Q: How can a small helical binder grip a site where exposed nonpolar side chains sit among polar groups and loop backbone? The target is a cobalamin B12-binding domain-containing protein, and the binder is an 87-residue minibinder.

Target: MNVASRGRVLVAKVGLDGHDRGVKVVARILRDAGYEVIYTGLFQTPDSVAASAVDEDVDVIGLSLLSGAHLTLAPAVVDKVREAGSEIPVVVGGIVPEQDIAELHAAGVAGVLTPGATAKDVVAAIDRAIGSRT

Starting binder: SEFIILNKQQKKNILIFVLYMYKIMIKKAKKYIKKKGKDKKSEKMLKIIKELKKRIKIANKDPSDVVLNELMKFTQDGFKEVMKLAQ

The two are predicted to dock like this:
């Protein structure tokens, strides 16, 4: 309580992609910026991400998704969080075609980070997502 | 992609996720056929889905690292192709 952090971020790799270099870099960026970071590991499902986020009482979920599955998996995570009675915002990172960004937002995704995002962009997206929570 | 040594929980999660994607692929193929009828694209979708079903059965009987790594690769590639074809 008295040792305030910038917030608690769940960082999750959803799907069948075993590559975790990018998500570990994101976790380091956020830790260096003063966030408490919970990294769930590989091969998470929308159900397991939502359960972990609620159980850990996180302020935001950062999803790392393989291209081609983002329009299915990111909305599924949002839906599972809402089904659990929570409003925890979801930020999506990865290769997301620009034409898909609006569809993700319409599905309740709070932010989208593309591969060109800098460390400042990552932190700003997480700050904005946390700030939008009510 | 890279071959991955899997622990017991990771194997369980992979099988759950593969079944999840399999069901989505079926829904997409059925929706496509209802709207557009059967064509070359739907034939390709159904072939991928049939092969995935077969691989899921094999993996349920033998959830070894080799079988599950092959299932992961096939599922990722097949899902992308079905979604692309159904557009």
């Amino acid at each position: 309580m008295n040792v305030a952090s910038r917030g608690r971020v769940l960082v999750a790799k959803v799907g069948l992609d075993g590559h975790d270099r990018g998500v570990k870099v994101v976790a380091r960026i956020l830790r260096d910026a003063g966030y408490e970071v919970i990294y769930t590991g590989l091969f998470q499902t929308p159900d397991s991400v939502a359960a972990s986020a609620v159980d850990e009482d996180v302020d935001v979920i950062g999803l790392s998704l393989l291209s081609g599955a983002h329009l299915t998996l990111a909305p599924a995570v949002v839906d599972k969080v809402r089904e659990a009675g929570s409003e925890i915002p979801v930020v999506v990172g990865g290769i997301v075609p620009e034409q898909d960004i609006a569809e993700l937002h319409a599905a309740g995704v709070a932010g989208v980070l593309t591969p060109g995002a800098t460390a400042k962009d990552v932190v700003a997206a997480i700050d904005r997502a946390i700030g939008s929570r009510t | 992609s890279e071959f991955i040594i899997l622990n017991k929980q990771q194997k369980k999660n992979i099988l759950i996720f593969v079944l999840y994607m399999y069901k989505i692929m079926i829904k997409k193929a059925k929706k496509y056929i209802k709207k557009k009828g059967k064509d070359k694209k739907s034939e390709k979708m159904l072939k991928i889905i049939k092969e995935l079903k077969k691989r899921i059965k094999i993996a349920n009987k033998d959830p070894s690292d080799v079988v599950l790594n092959e299932l992961m690769k096939f599922t990722q590639d097949g899902f992308k192709e079905v979604m692309k074809l159904a557009q």

A: It must cover nonpolar surface without stranding polar groups away from water. All structures and outcomes here come from computation, not measurement. Initially, binder helices 1 and 3 surround target L16, while helix 1 and the preceding loop meet target F43. Each mutant is compared with the parent, the best design so far.

Q: What about L to A at position 6, I to S at 14 and M to Q at 21? Binder L6 touches target F43, I14 touches target L16 and F43, and M21 has no steady partner.

A: Predicted binding is weaker, and no reliable pose emerges. Lost nonpolar cover around target F43 is a plausible cause, though no replacement is isolated.

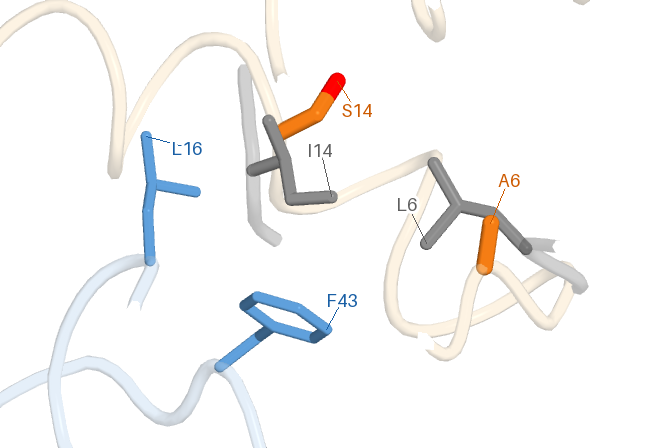
I to S at position 14 and L to A at 6 near target L16 and F43, with old side chains gray, new ones orange and target residues blue. Throughout, dashed lines are the polar contacts of just the one model drawn; the text goes by what most predictions agree on, which may be fewer bonds.

Q: And Y to V at position 20 with M to Y at 83? Y20 rests on target L73, and M83 grazes target G68.

A: Predicted affinity is about the same, so the parent stays. V20 only brushes target T72 and L73, while Y83 settles against G68, so a loss and a gain may cancel.

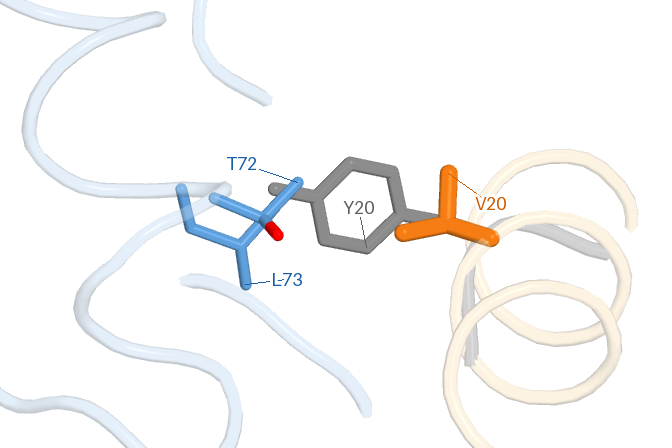
Y to V at position 20 near target T72 and L73, with the old binder overlaid on the new pose.

Q: L19 makes no steady target contact. What does L to K at position 19 do?

A: Predicted binding is essentially unchanged, and the parent is kept. Lysine also stays clear of the target, which probably explains the tolerance.

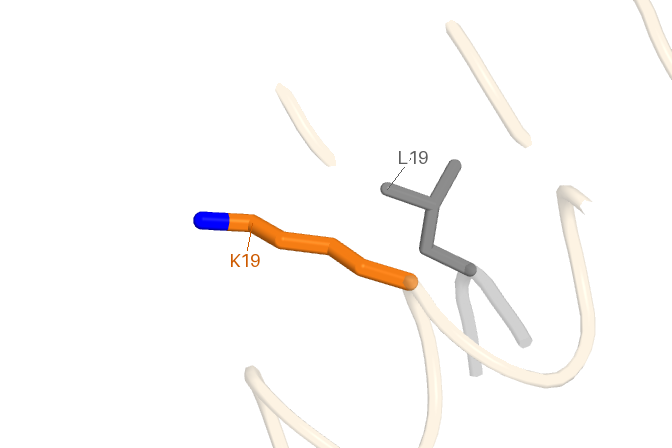
L to K at position 19, with no target residue close enough to draw.

Q: Take E to D at position 2, F to T at 17, M to A at 21 and F to S at 79. F17 touches target G15, L16 and L73, F79 touches target A69, and the others lack steady partners.

A: The mutant roughly matches the parent in silico and is not adopted. T17 still meets target G15 and L16, while S79 loses contact. Neither ring seems indispensable, although new contacts, such as binder I4 on target F43, may compensate.

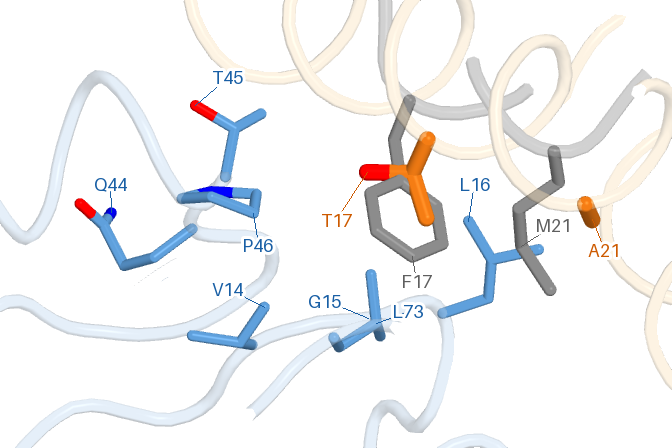
F to T at position 17 and M to A at 21 near target G15, L16 and L73.

Q: Binder M72 lies against target L16 and F43. What follows from M to E at position 72?

A: It is predicted to destabilize the complex, leaving no dependable pose. Burying a carboxylate against nonpolar side chains is probably too costly.

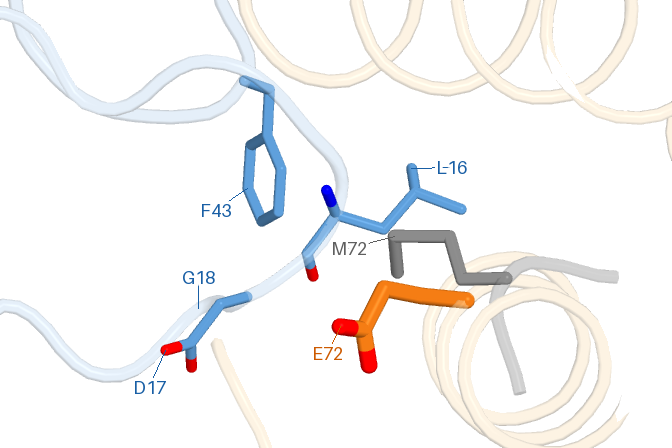
M to E at position 72 near target L16 and F43.

Q: And Q to I at position 76? The glutamine touches target L16 and hydrogen-bonds to its backbone.

A: Predicted affinity falls, and the binder's placement becomes uncertain. Isoleucine's side chain cannot donate that hydrogen bond, and its branched shape may fit poorly.

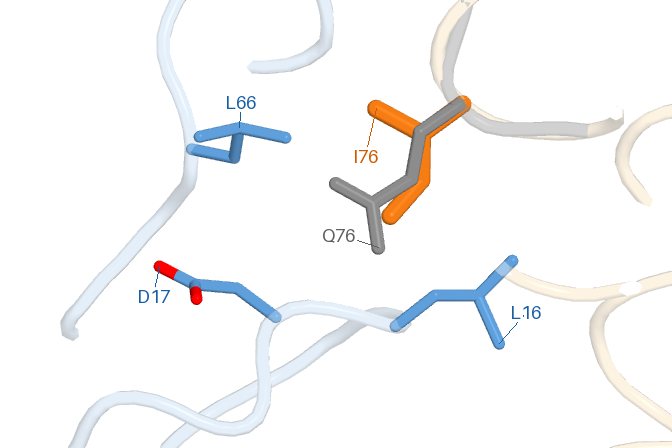
Q to I at position 76 near target L16, D17 and L66, with the mutant overlaid on the parent's pose.

Q: Consider M to V at position 21, I to H at 24, Q to N at 76 and F to L at 79. M21 has no steady partner, and the others touch target T72, L16 and A69, respectively.

A: This mutant underperforms in silico, without a trustworthy pose. Asparagine may be too short to reach the target backbone, but the other replacements could also be responsible.

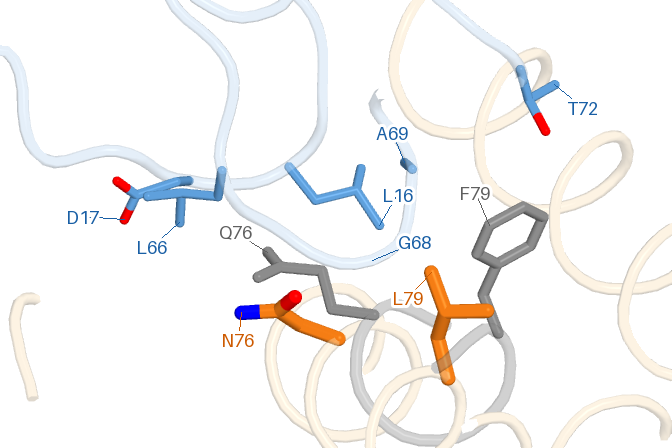
Q to N at position 76 and F to L at 79 near target L16 and A69.

Q: What about Y to S at position 20, which touches target L73, with M to L at 72, which touches target L16 and F43?

A: The mutant is predicted to bind more weakly, and its contacts cannot be assigned. Serine gives up the ring's surface, and leucine may fit less easily than flexible methionine.

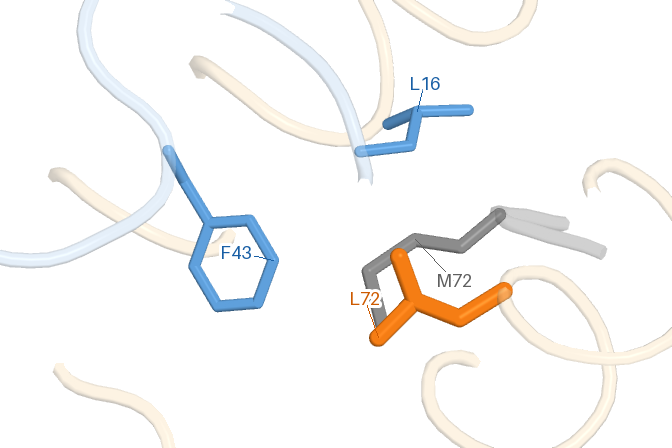
M to L at position 72 near target L16 and F43.

Q: And S to D at position 1, I to A at 24 and Q to K at 76? S1 grazes target H19, I24 touches target T72, and Q76 hydrogen-bonds to target L16.

A: Predicted binding is stronger, and this becomes the parent. D1 has no steady contact, A24 still meets target T72, and K76 lies against target L16, without the hydrogen bond in this model. Binder Y20 gains a hydrogen bond to target D47. The smaller alanine might let helix 1 settle differently, but the three effects are inseparable here.

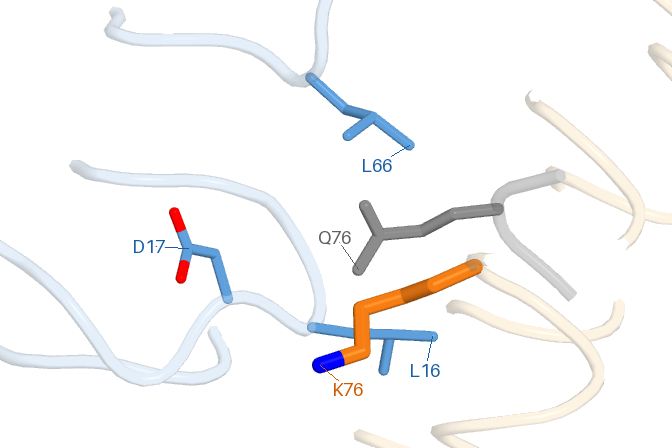
Q to K at position 76 near target L16, D17 and L66.

Q: Next come I to S at position 16, F to V at 17, Y to F at 20 and F to S at 79. On the target, position 16 touches T45; 17 touches V14, G15, L16 and L73; 20 touches P46, D47, L73 and A76; and 79 touches L66, G68 and A69.

A: Together they are predicted to stabilize the complex, and all are carried forward. V17 meets target G15, L16 and T45, while F20 keeps target L73 and A76 but loses the hydrogen bond. S16 and S79 make only glancing contact. Binder V18 and M21 now reach target L16, suggesting that less bulk at 17 lets the helix close in.

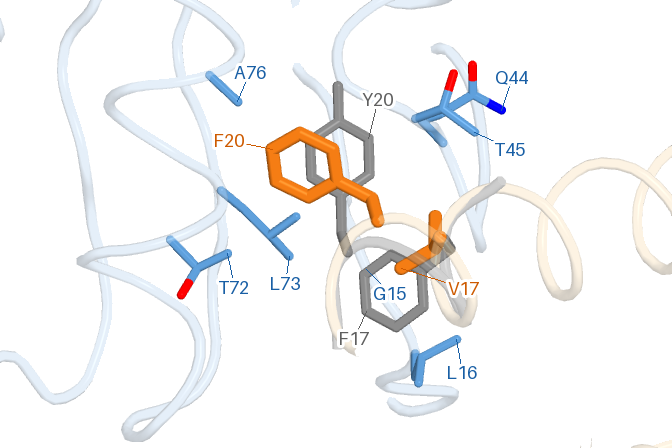
F to V at position 17 and Y to F at 20 near target L16, T45 and L73.

Q: F20 sits on target L73 and A76. What does F to Y at position 20 do alone?

A: Predicted affinity rises, giving a new parent. Y20 adds contact with target P46 and a hydrogen bond to D47, and binder A24 regains target T72. Only a hydroxyl is added, so that bond is the likely reason.

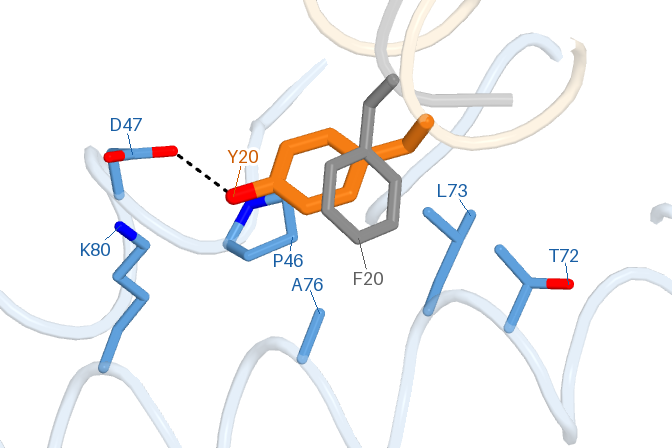
F to Y at position 20 near target P46, D47, L73 and A76.

Q: In this parent, K76 touches target L16 and hydrogen-bonds to its backbone. What about K to Q at position 76?

A: Predicted binding holds level, so lysine stays. Glutamine makes the same contacts, suggesting that reach and a hydrogen-bond donor matter more than charge.

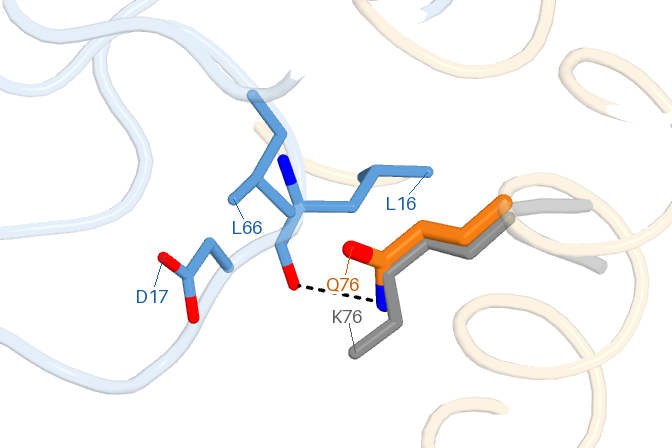
K to Q at position 76 near target L16, D17 and L66.

Q: And S to I at position 16 with S to F at 79? S16 skims target T45 and D47, while S79 has no steady partner.

A: The mutant outperforms the parent in silico and succeeds it. I16 covers target T45, and F79 covers target G68 and A69, probably burying more surface. Of the earlier replacements made together at 16, 17, 20 and 79, only V17 now remains, which supports valine over phenylalanine there.

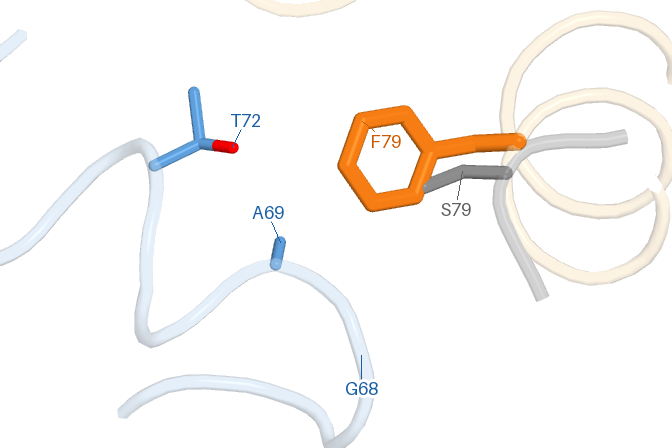
S to F at position 79 near target G68, A69 and T72.

Q: What about Y to R at position 20 with A to L at 24? Y20 engages target P46, D47, L73 and A76, and A24 touches target T72.

A: Predicted affinity falls sharply. R20 keeps only target P46 and forms no salt bridge with D47, while L24 still meets target T72. Losing tyrosine's packing and hydrogen bond probably hurts, and leucine's bulk may contribute.

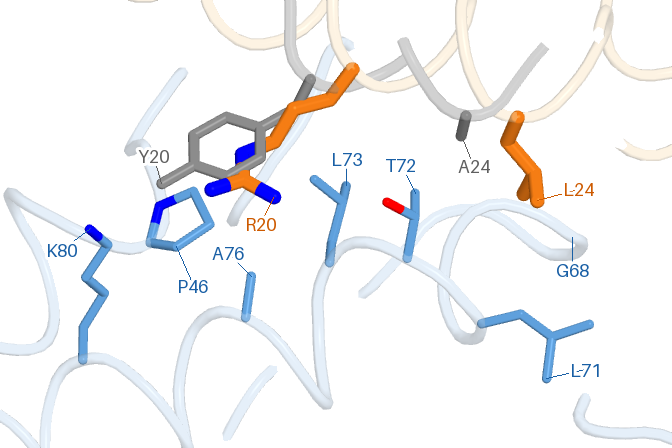
Y to R at position 20 and A to L at 24 near target P46, T72 and L73.

Q: Consider L to Y at position 6, I to Q at 16 and V to L at 18. These touch target F43, T45 and L16, respectively.

A: The mutant is predicted to bind far more weakly. Each position keeps its partner, and Q16 even hydrogen-bonds to target T45 and D47. However, binder I4 loses target F43, and binder I14 loses target L16. The new bonds may not repay the cost of shedding water and disturbing the packing.

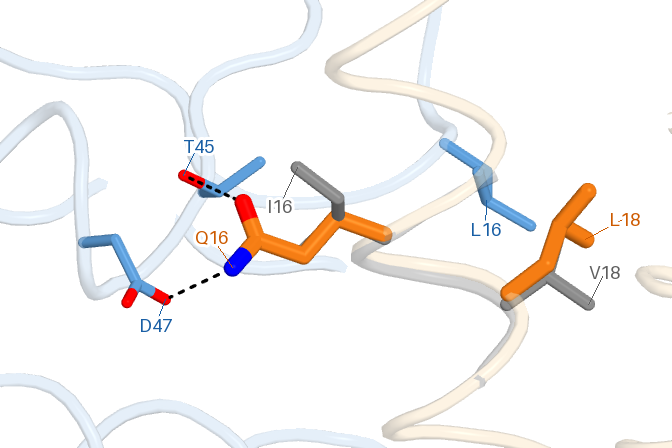
I to Q at position 16 and V to L at 18 near target L16, T45 and D47.

Q: And I to V at position 4, I to N at 14 and V to F at 17? I4 touches target F43, I14 bridges target L16 and F43, and V17 meets target G15, L16 and T45.

A: Predicted binding is much weaker. V4 keeps target F43, but binder N14 and M72 lose it. F17 reaches target V14 and L73, while binder Y20 loses L73. Earlier parents accommodate F17, so polar asparagine in a nonpolar spot may account for much of the drop.

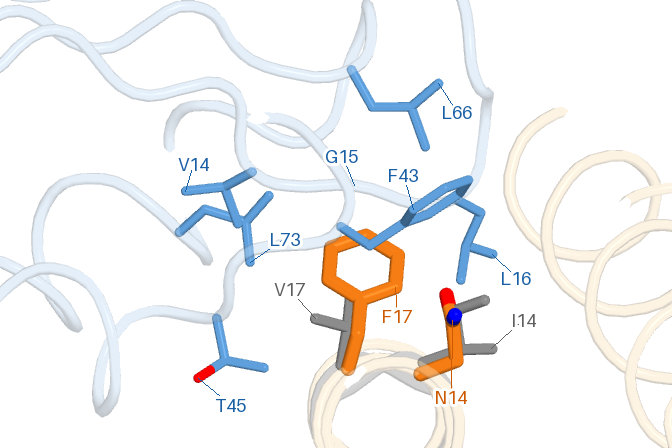
V to F at position 17 and I to N at 14 near target L16, F43 and L73.

Q: What about I to W at position 14 with F to L at 79? I14 contacts target L16 and F43, and F79 contacts target G68 and A69.

A: The pair is predicted to destabilize the complex greatly. Both positions keep their partners, and W14 adds a hydrogen bond to the backbone of target L16, so their own contacts do not explain the result. Binder M21 loses target L16 and binder M72 loses target F43, hinting that tryptophan displaces its neighbors.

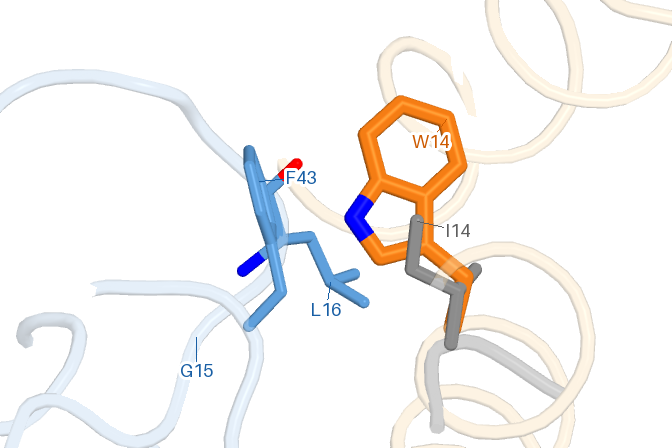
I to W at position 14 near target G15, L16 and F43.

Q: Which design comes out best overall?

A: The current parent, whose predicted binding is far stronger than the starting binder's, with a confidently modelled interface. It carries S to D at position 1, F to V at 17, I to A at 24 and Q to K at 76.

Its sequence: DEFIILNKQQKKNILIVVLYMYKAMIKKAKKYIKKKGKDKKSEKMLKIIKELKKRIKIANKDPSDVVLNELMKFTKDGFKEVMKLAQ

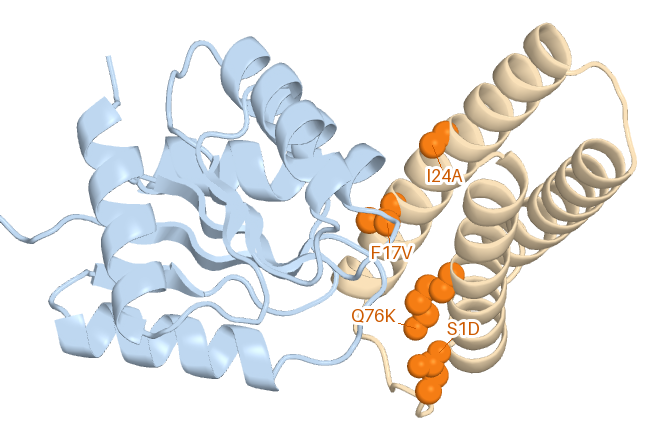
The final complex, with the target pale blue, the binder pale orange and side chains that differ from the start as orange spheres.

Q: So what does this target want from a binder?

A: The predictions favor snug nonpolar cover for target L16 and F43. Binder I14 and M72 bridge both, supported by I4, L6, V18, M21 and a compact V17. Around that center, they favor binder I16 on target T45 together with F79 on target G68 and A69, although F79 appears less essential.

Favored polar groups have specific partners: binder Y20 bonds to target D47, binder N13 to the backbone of target F43, and a long donor at 76, K or Q, to the backbone of target L16.

The predictions argue against glutamate at binder position 72 and isoleucine at 76. Less certainly, because the replacements come in groups, they also discourage polar or oversized residues at 14, arginine at 20, and trading nonpolar packing for extra hydrogen bonds.